Scientist: The site on UPF0102 protein DCR65_00525, from Gammaproteobacteria, mixes greasy side chains with arginines and exposed backbone. How does an antibody Fv cover such a surface without leaving polar groups short of partners?

The target is: MTRHVEPPAPPADQRHARGRAAEQAALTAAESAGFSLVARNYRCRRGEIDLILTDQGVLVFVEVRYRSHPAFGDGAASITATKRRRIIAAATHFLGTCYRRTLPPCRFDVVSVSPPNYRVDWIRNAFGLDF

The starting Fv is: VH: QVQLVQSGAEVKKPGSSVKVSCKASGGTLSDYYIHWVRQAPGQGLEWMGGINPEEGITDYNQRFKGRVTITADESTSTAYMELSSLRSEDTAVYYCARSPILFWVIGPIDYWGQGTLVTVSS VL: DIVMTQTPLSLSVTPGQPASISCRSSQSLPESANSIILHWYLQKPGQSPQLLIYFASKRASGVPDRFSGSGSGTDFTLKISRVEAEDVGVYYCMQQQELPSTFGQGTKLEIK

Predicted structure:
């Protein structure tokens, strides 16, 4: 009978794998709802956006959050002011490089992904412009 | 406390140029869009153009077509507006003003300089 | 260019009474990211303009709650529920949806 040795899972590797899986779950839900993918993991020096989609001509900037402990996370669907500023900065950078700095129809959505089985809760217009 | 302090009043002859400065104190220019807006005596406000100093991108009102040059020097936190080929109808108070940069859009002007009177007389 | 038209151009109000200023744009101003890029400024006598209302309906910091903004499409309104002596000056609407940014021609508010 051989001894079972269970190596410890690397915490950073686990978080990255869950983050990618949550992002894929959000994208799958979006495509099933008729959204089209524009970009994933868009980054600039000042910020980042998990997904950029279109929904019938509207640009949708999406923040994806994985919630491993749903008991206390659902009531705080809003994200921090710092995170909102980073998302807005990345969206502004994207618009400046891809859309002549015009104000196209757009919105900010937040997607919560939670157990079991990467359940997707989609929050439309989760936040707007803020100062 | 942020302040936009502009250079002093100027009297100019037609055909010459004027360069107005706008210095930000208590902060930097790099997080803001800097506008230039003028107001002729007894008249309304007219947007001339603006600059995003961090990106170096300028925007101009085509009404001034080639007569306006807007620049910024981040090391001194100072923006400049130069208006060339001056005419008597360019007599006005010239304001610099700032907006935060929000999303894909330049936010509202949230602070204005004190204004610089430029008088163009023959 | 988007032309902004204000009415009235001059308004004389008894202290404590309401005031209403209209701003009409030559093109519809869209709402995007929960924001309409339309702002209101007050220029008090001898002063630089100051921000009152941004994104059509949001009060700037330090602006009393007697000021309110509303509207959509081409029609926007600034209301003062009870006019006070400090409200004297010229009110401007401004669009920043398209360059060049443009102002209305101004509405002069006076106390009678």
């Amino acid at each position: 009978m051989t001894r079972h040795v269970e190596p410890p899972a690397p915490p950073a590797d686990q978080r990255h794998a869950r983050g990618r899986a949550a992002e894929q779950a959000a994208l799958t839900a979006a495509e099933s709802a008729g959204f089209s993918l524009v970009a994933r993991n868009y980054r600039c020096r000042r910020g980042e956006i998990d997904l950029i989609l279109t929904d019938q001509g509207v640009l949708v900037f999406v923040e994806v959050r994985y919630r491993s402990h749903p008991a206390f996370g659902d009531g705080a669907a809003s994200i921090t002011a710092t995170k909102r500023r980073r998302i807005i900065a990345a969206a502004t950078h994207f618009l400046g490089t891809c859309y002549r700095r015009t104000l196209p129809p757009c919105r900010f959505d937040v997607v919560s992904v939670s157990p079991p089985n990467y359940r997707v809760d989609w929050i439309r217009n989760a936040f707007g412009l803020d100062f | 406390q942020v302040q936009l302090v502009q250079s002093g009043a100027e009297v100019k002859k037609p055909g010459s140029s004027v360069k107005v400065s706008c210095k930000a104190s208590g902060g930097t220019l790099s997080d803001y869009y800097i506008h230039w807006v003028r107001q002729a005596p007894g008249q309304g406000l007219e947007w001339m153009g603006g600059i995003n100093p961090e990106e170096g991108i300028t925007d101009y009102n085509q009404r001034f077509k080639g007569r306006v040059t807007i620049t910024a020097d981040e090391s001194t936190s100072t923006a400049y507006m130069e208006l060339s080929s001056l005419r008597s109808e360019d007599t006005a108070v010239y304001y610099c003003a700032r907006s935060p940069i929000l999303f894909w859009v330049i936010g509202p002007i949230d602070y204005w300089g004190q204004g610089t009177l430029v008088t163009v007389s023959s | 260019d988007i032309v902004m038209t204000q009415t009235p151009l001059s308004l004389s109000v008894t202290p404590g009474q309401p005031a209403s200023i209209s701003c009409r744009s030559s093109q519809s101003l869209p709402e995007s990211a929960n924001s309409i890029i339309l702002h209101w400024y007050l220029q008090k006598p001898g002063q630089s303009p100051q921000l009152l209302i941004y994104f059509a309906s949001k009060r700037a910091s330090g602006v009393p709650d007697r000021f309110s903004g509303s509207g959509s499409g081409t029609d926007f309104t600034l209301k003062i529920s009870r006019v006070e002596a400090e409200d004297v000056g010229v009110y401007y609407c401004m669009q920043q949806q398209e360059l060049p940014s443009t102002f209305g021609q101004g509405t002069k508010l006076e106390i009678k």

Colleague: We can compare a ranked series of variants, each built on the best so far, the template. Every structure and binding outcome here is predicted, and none is measured. Binder residues carry VH or VL, unlabelled residues are the target's, and numbering is sequential along each chain.

Scientist: In the first round, I claim that VL A33->G, VL Q97->M and VL E98->Q make a better binder. Do you agree?

Colleague: I agree, it is predicted to bind better and becomes the template. VL G33 keeps a backbone hydrogen bond with C106 but loses alanine's contact with F108 and L129. VL M97 rests against L103 and bonds to its backbone, where glutamine only grazed it, and VL Q98 now brushes R101 and T102. The pose also shifts, and no single mutation can take the credit.

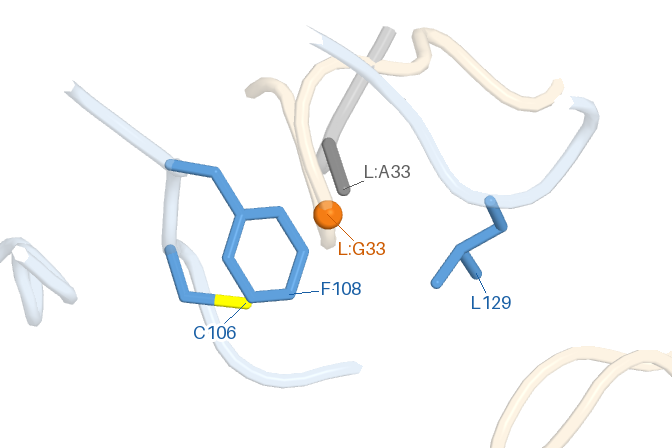
VL A33->G near C106, F108 and L129, with the old side chain gray, the new one orange and target residues blue. Here and below, any dashes link polar atoms that lie close in one sampled model; the description keeps to bonds found in a majority of the models.

Scientist: Which way do VH I101->V, VH F103->G, VL G33->N and VL Y54->S shift affinity?

Colleague: Sharply downward in the prediction, with no reliable binding mode. Glycine removes the VH F103 ring that lies against I88 and L129, a plausible cost, though the other mutations may contribute.

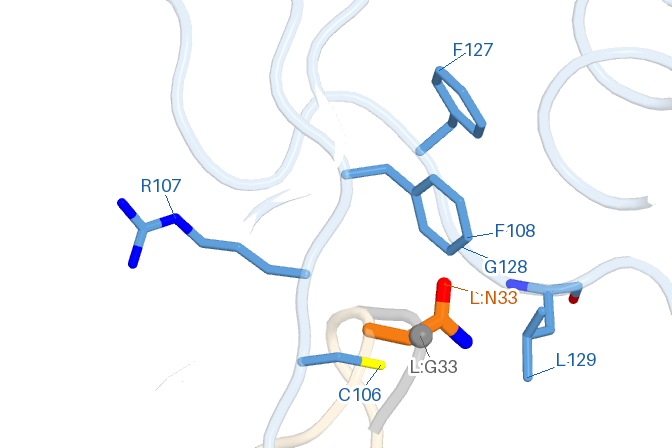
VL G33->N near C106, F108 and L129.

Scientist: Does VL K58->N favour binding or disfavour it?

Colleague: It disfavours predicted binding. This CDR-L2 lysine forms a salt bridge with D130, while the shorter, neutral asparagine makes no lasting contact. Losing the charge pair probably explains the drop.

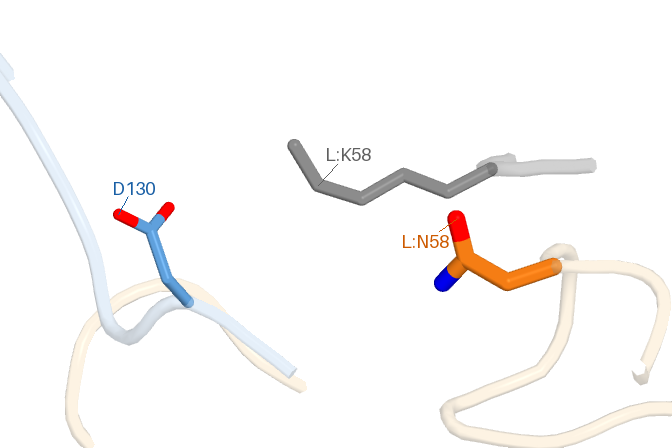
VL K58->N near D130.

Scientist: Suppose I claim that VL G33->R improves on the template.

Colleague: I disagree; it is predicted to bind far worse and has no dependable pose. This CDR-L1 position bonds to the C106 backbone beside F108 and L129, greasy surroundings that probably suit a long, charged side chain poorly.

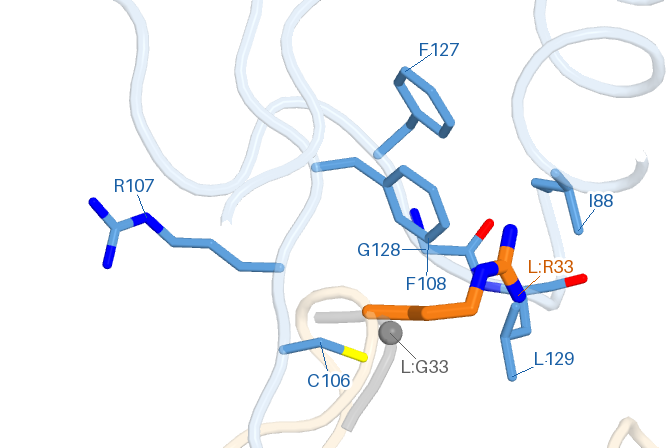
VL G33->R overlaid on the template's pose, near C106, F108 and L129.

Scientist: Where does affinity go with VH L102->M, VH W104->G, VL S32->L and VL M97->Y?

Colleague: Predicted affinity falls steeply, and the docking becomes uncertain. In the template, VH W104 of CDR-H3 nestles among residues including A91, L95, F108 and L129. Glycine would leave that hydrophobic patch uncovered, although this round doesn't isolate that effect.

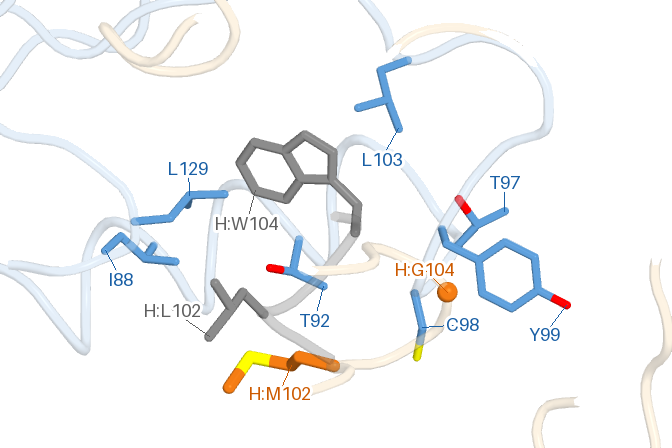
VH W104->G and VH L102->M overlaid on the template's pose, near T92, C98 and L129.

Scientist: Do VH I57->E, VH V105->T and VL N34->D favour binding?

Colleague: They strongly disfavour it in the model, leaving no trustworthy pose. VH I57 lies against Y99 and VH V105 against L103 and L129, and both turn polar. VL N34 hydrogen-bonds to the backbone of F108, N125 and F127, and aspartate lacks its side-chain donor. Any of these could matter.

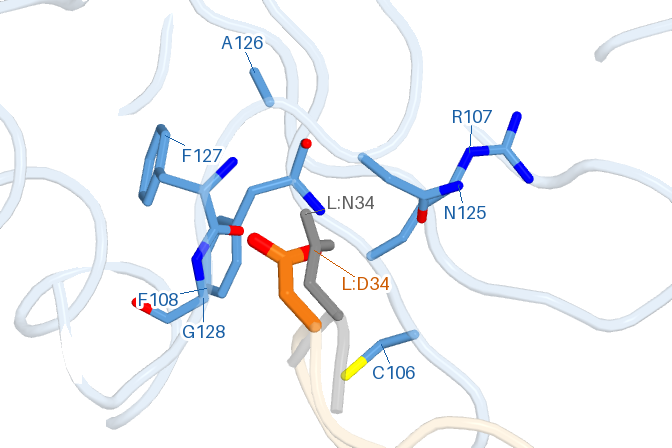
VL N34->D overlaid on the template's pose, near F108, N125 and F127.

Scientist: My claim is that VH I57->W, VH W104->F and VL S32->E improve binding. Agree or disagree?

Colleague: Disagree; computed binding is far worse, without a settled pose. Phenylalanine offers less surface than VH W104, glutamate cannot donate the hydrogen bond from VL S32 to the P104 backbone, and tryptophan adds bulk beside Y99. Their effects can't be separated.

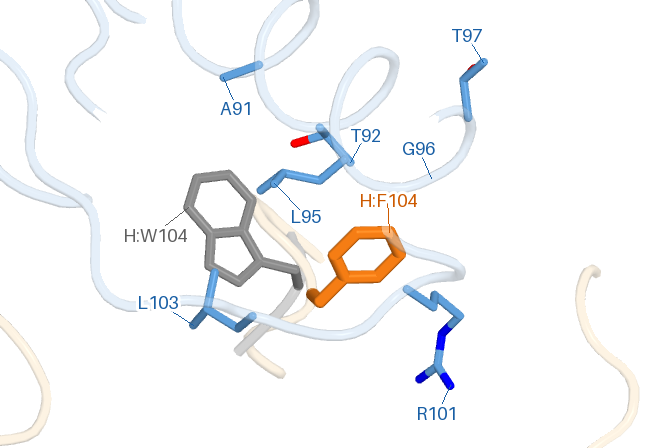
VH W104->F near A91, T92 and L95.

Scientist: Predict the direction for VH N52->L, VL P30->V, VL S32->I and VL I37->L.

Colleague: Downward; affinity is expected to drop a long way. The original residues meet Y99, P105, P104 and L103, respectively. The variant can't be placed reliably, so its contacts offer no explanation.

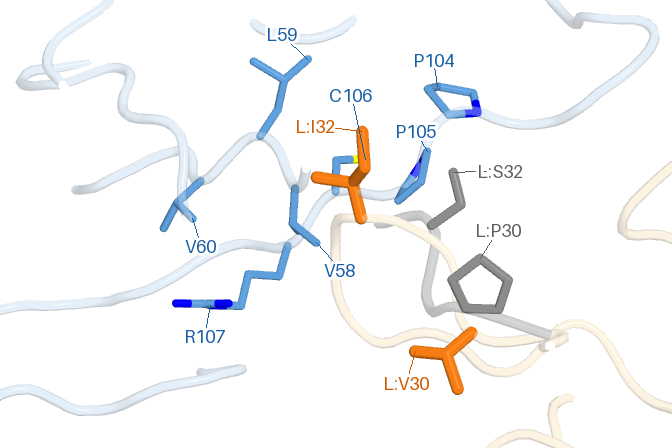
VL S32->I and VL P30->V overlaid on the template's pose, near P104, P105 and C106.

Scientist: Does VL M97->F help or hurt?

Colleague: It hurts predicted binding badly, and no credible pose remains. This CDR-L3 methionine sits against L103 while their backbones pair. A rigid ring may not fit that close approach.

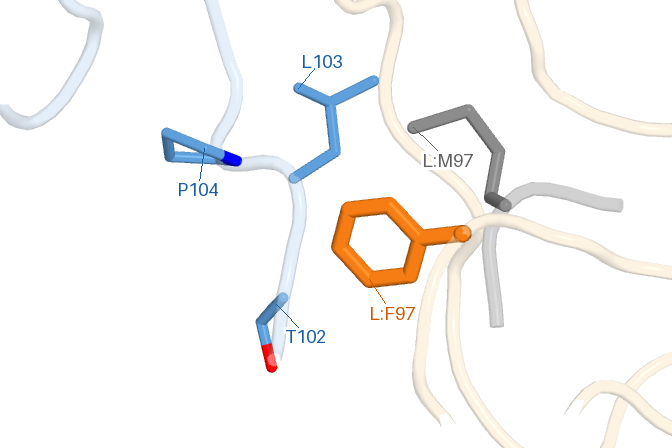
VL M97->F near T102, L103 and P104.

Scientist: I claim that VL G33->L beats the template. Agreed?

Colleague: Agreed, it is predicted to bind better and is carried forward. Leucine keeps the backbone bond with C106 and adds contact with F61, L95, C106, F108 and L129, so filling this hydrophobic pocket likely helps. The pose shifts too: VH W104 leaves A91, T92 and L95, while VH S30 and VH D31 engage R46.

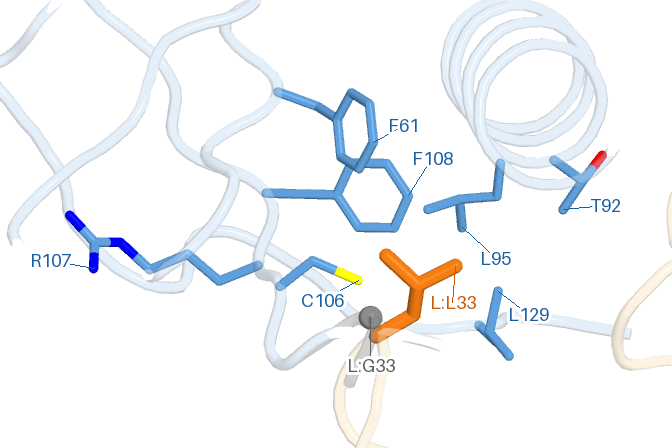
VL G33->L near F61, L95, F108 and L129.

Scientist: Which way does affinity move with VH E54->G, VH T58->D, VL L33->W and VL Q98->D?

Colleague: Far downward, by prediction. Tryptophan still reaches the pocket, but the pose moves. The salt bridges from VH E54 to R45 and R46 vanish, as do the hydrogen bonds from VH T58 to R100 and VL Q98 to T102. Those polar losses may outweigh anything the larger ring offers.

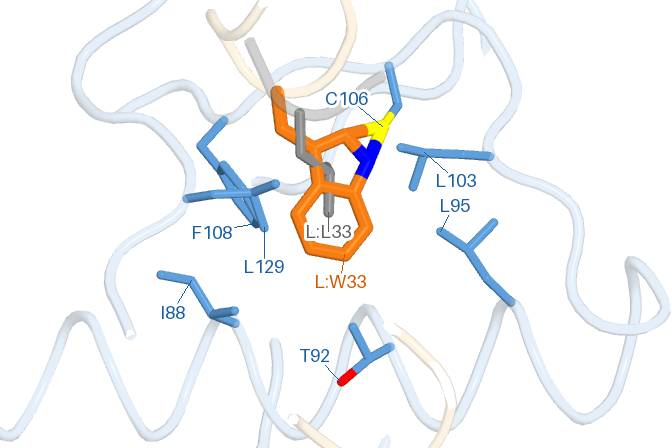
VL L33->W near T92, L95, F108 and L129.

Scientist: Are VH S30->E, VH D59->R, VL L33->N and VL N34->T favourable or unfavourable?

Colleague: Very unfavourable for modelled binding, with no convincing complex. Asparagine would put a polar amide in the greasy pocket, and arginine would replace the salt bridge from VH D59 to R100 with like charges. Both are plausible causes.

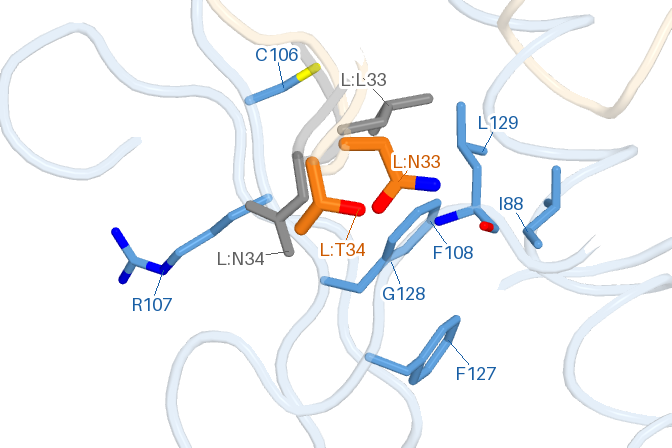
VL L33->N and VL N34->T overlaid on the template's pose, near C106, F108 and F127.

Scientist: Would you agree that VL M97->Q makes a better binder?

Colleague: Yes, predicted binding improves, and this becomes the template. Glutamine, the starting residue, keeps the backbone pairing with L103 and adds a side-chain hydrogen bond to that backbone, which probably helps. Nearby, VL E31 gains a backbone bond with C106. So methionine may have been a passenger in the first round.

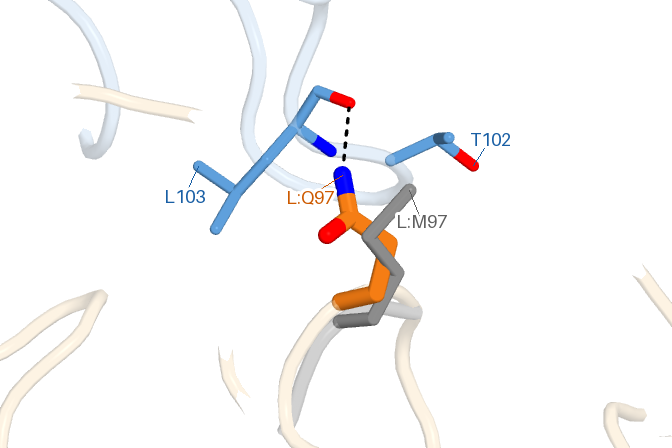
VL M97->Q near T102 and L103.

Scientist: In which direction does VH W104->Y shift affinity?

Colleague: Downward; predicted affinity drops. Tryptophan now touches G96, and tyrosine reaches T92 and H93 as well, so its own contacts don't explain the loss. The cost may lie next door, where VH V105 loses L95 and L103.

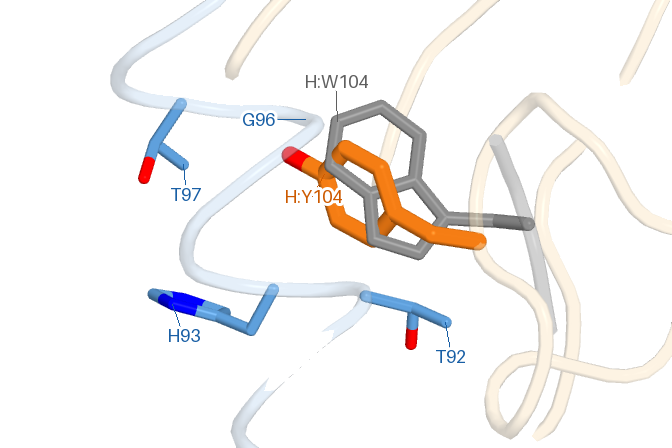
VH W104->Y near T92, H93 and G96.

Scientist: Do VH E55->I, VL S32->N and VL L33->V favour binding or disfavour it?

Colleague: They heavily disfavour predicted binding, and the pose is unresolved. Isoleucine cannot keep the hydrogen bond from VH E55 to H93, and valine may be too short for the pocket, but neither is tested alone.

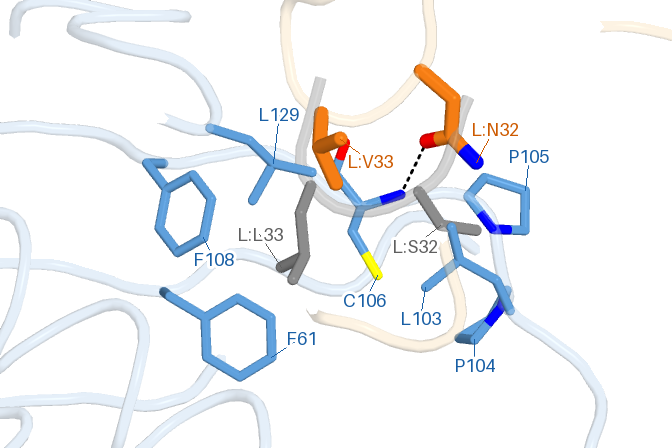
VL L33->V and VL S32->N near F61, P104 and F108.

Scientist: I claim that VH I101->L, VH L102->D, VL S32->I and VL L33->F give a better binder. Agree or disagree?

Colleague: Agree, it is predicted to bind better, and all four enter the template. VH L101 keeps the contact with R46, while VH D102 gives up R46 and forms a salt bridge with R85. VL I32 trades serine's bond to P104 for contact with L103 and C106, and VL F33 keeps leucine's pocket contacts and adds R107. The gain belongs to the set; VL S32->I also appears in an earlier losing combination.

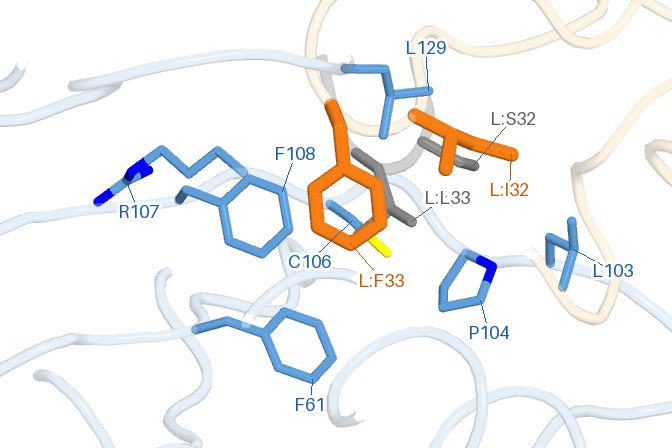
VL L33->F and VL S32->I near F61, L103, C106 and F108.

Scientist: Where do VH D59->F, VL E31->T, VL F33->D and VL L99->F send affinity?

Colleague: Steeply downward in the prediction, with no reliable placement. Aspartate would bury a charge in the pocket, the salt bridge from VH D59 to R100 is removed, and a ring at VL 99 might disturb leucine's contacts with R100 and R101. The blame may be shared.

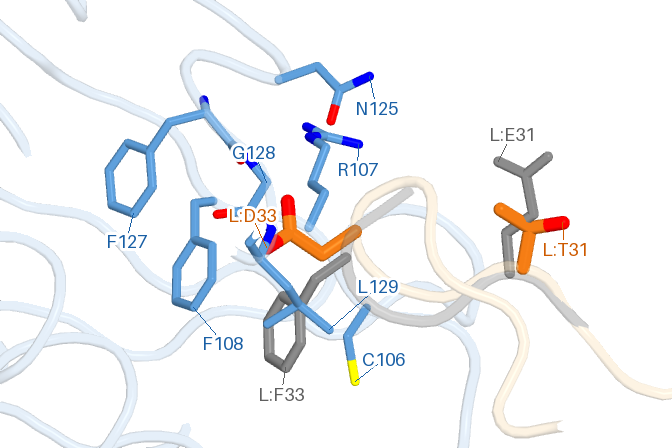
VL F33->D and VL E31->T overlaid on the template's pose, near C106, F108 and L129.

Scientist: Which design ranks highest overall?

Colleague: The one carrying VH I101->L, VH L102->D, VL S32->I, VL A33->F and VL E98->Q relative to the start. It is predicted to bind far better than the starting Fv, with a confidently modelled interface.

Its sequence is: VH: QVQLVQSGAEVKKPGSSVKVSCKASGGTLSDYYIHWVRQAPGQGLEWMGGINPEEGITDYNQRFKGRVTITADESTSTAYMELSSLRSEDTAVYYCARSPLDFWVIGPIDYWGQGTLVTVSS VL: DIVMTQTPLSLSVTPGQPASISCRSSQSLPEIFNSIILHWYLQKPGQSPQLLIYFASKRASGVPDRFSGSGSGTDFTLKISRVEAEDVGVYYCMQQQQLPSTFGQGTKLEIK

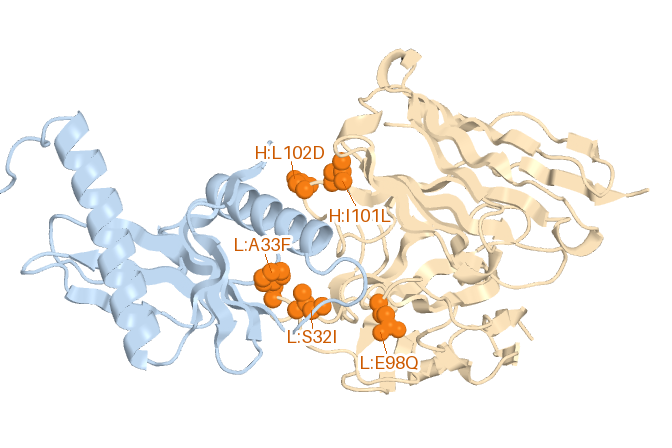
The whole final complex, with the target pale blue, the binder pale orange and side chains that differ from the start as orange spheres.

Scientist: So what does this target want from a binder?

Colleague: The predictions favour a sizeable hydrophobic side chain at VL 33, in the pocket lined by F61, L95, F108 and L129, with its backbone bonded to C106. Leucine has support as a single mutation, and phenylalanine within a group. Single mutations also support glutamine at VL 97 for the L103 backbone, lysine at VL 58 near L129 and D130, and tryptophan over tyrosine at VH 104.

With less direct evidence, they favour acids facing the arginines: VH D31 and VH E54 at R46, the latter also at R45, VH D59 at R100 and VH D102 at R85. Hydrophobic VH F103, VH V105 and VH I106 cover I88, L95 and L129.

They argue against arginine at VL 33 and phenylalanine at VL 97. More tentatively, since the evidence comes from combined mutations, they disfavour other polar residues in the pocket, glycine in place of the CDR-H3 aromatics, and removal of the CDR-H2 acids.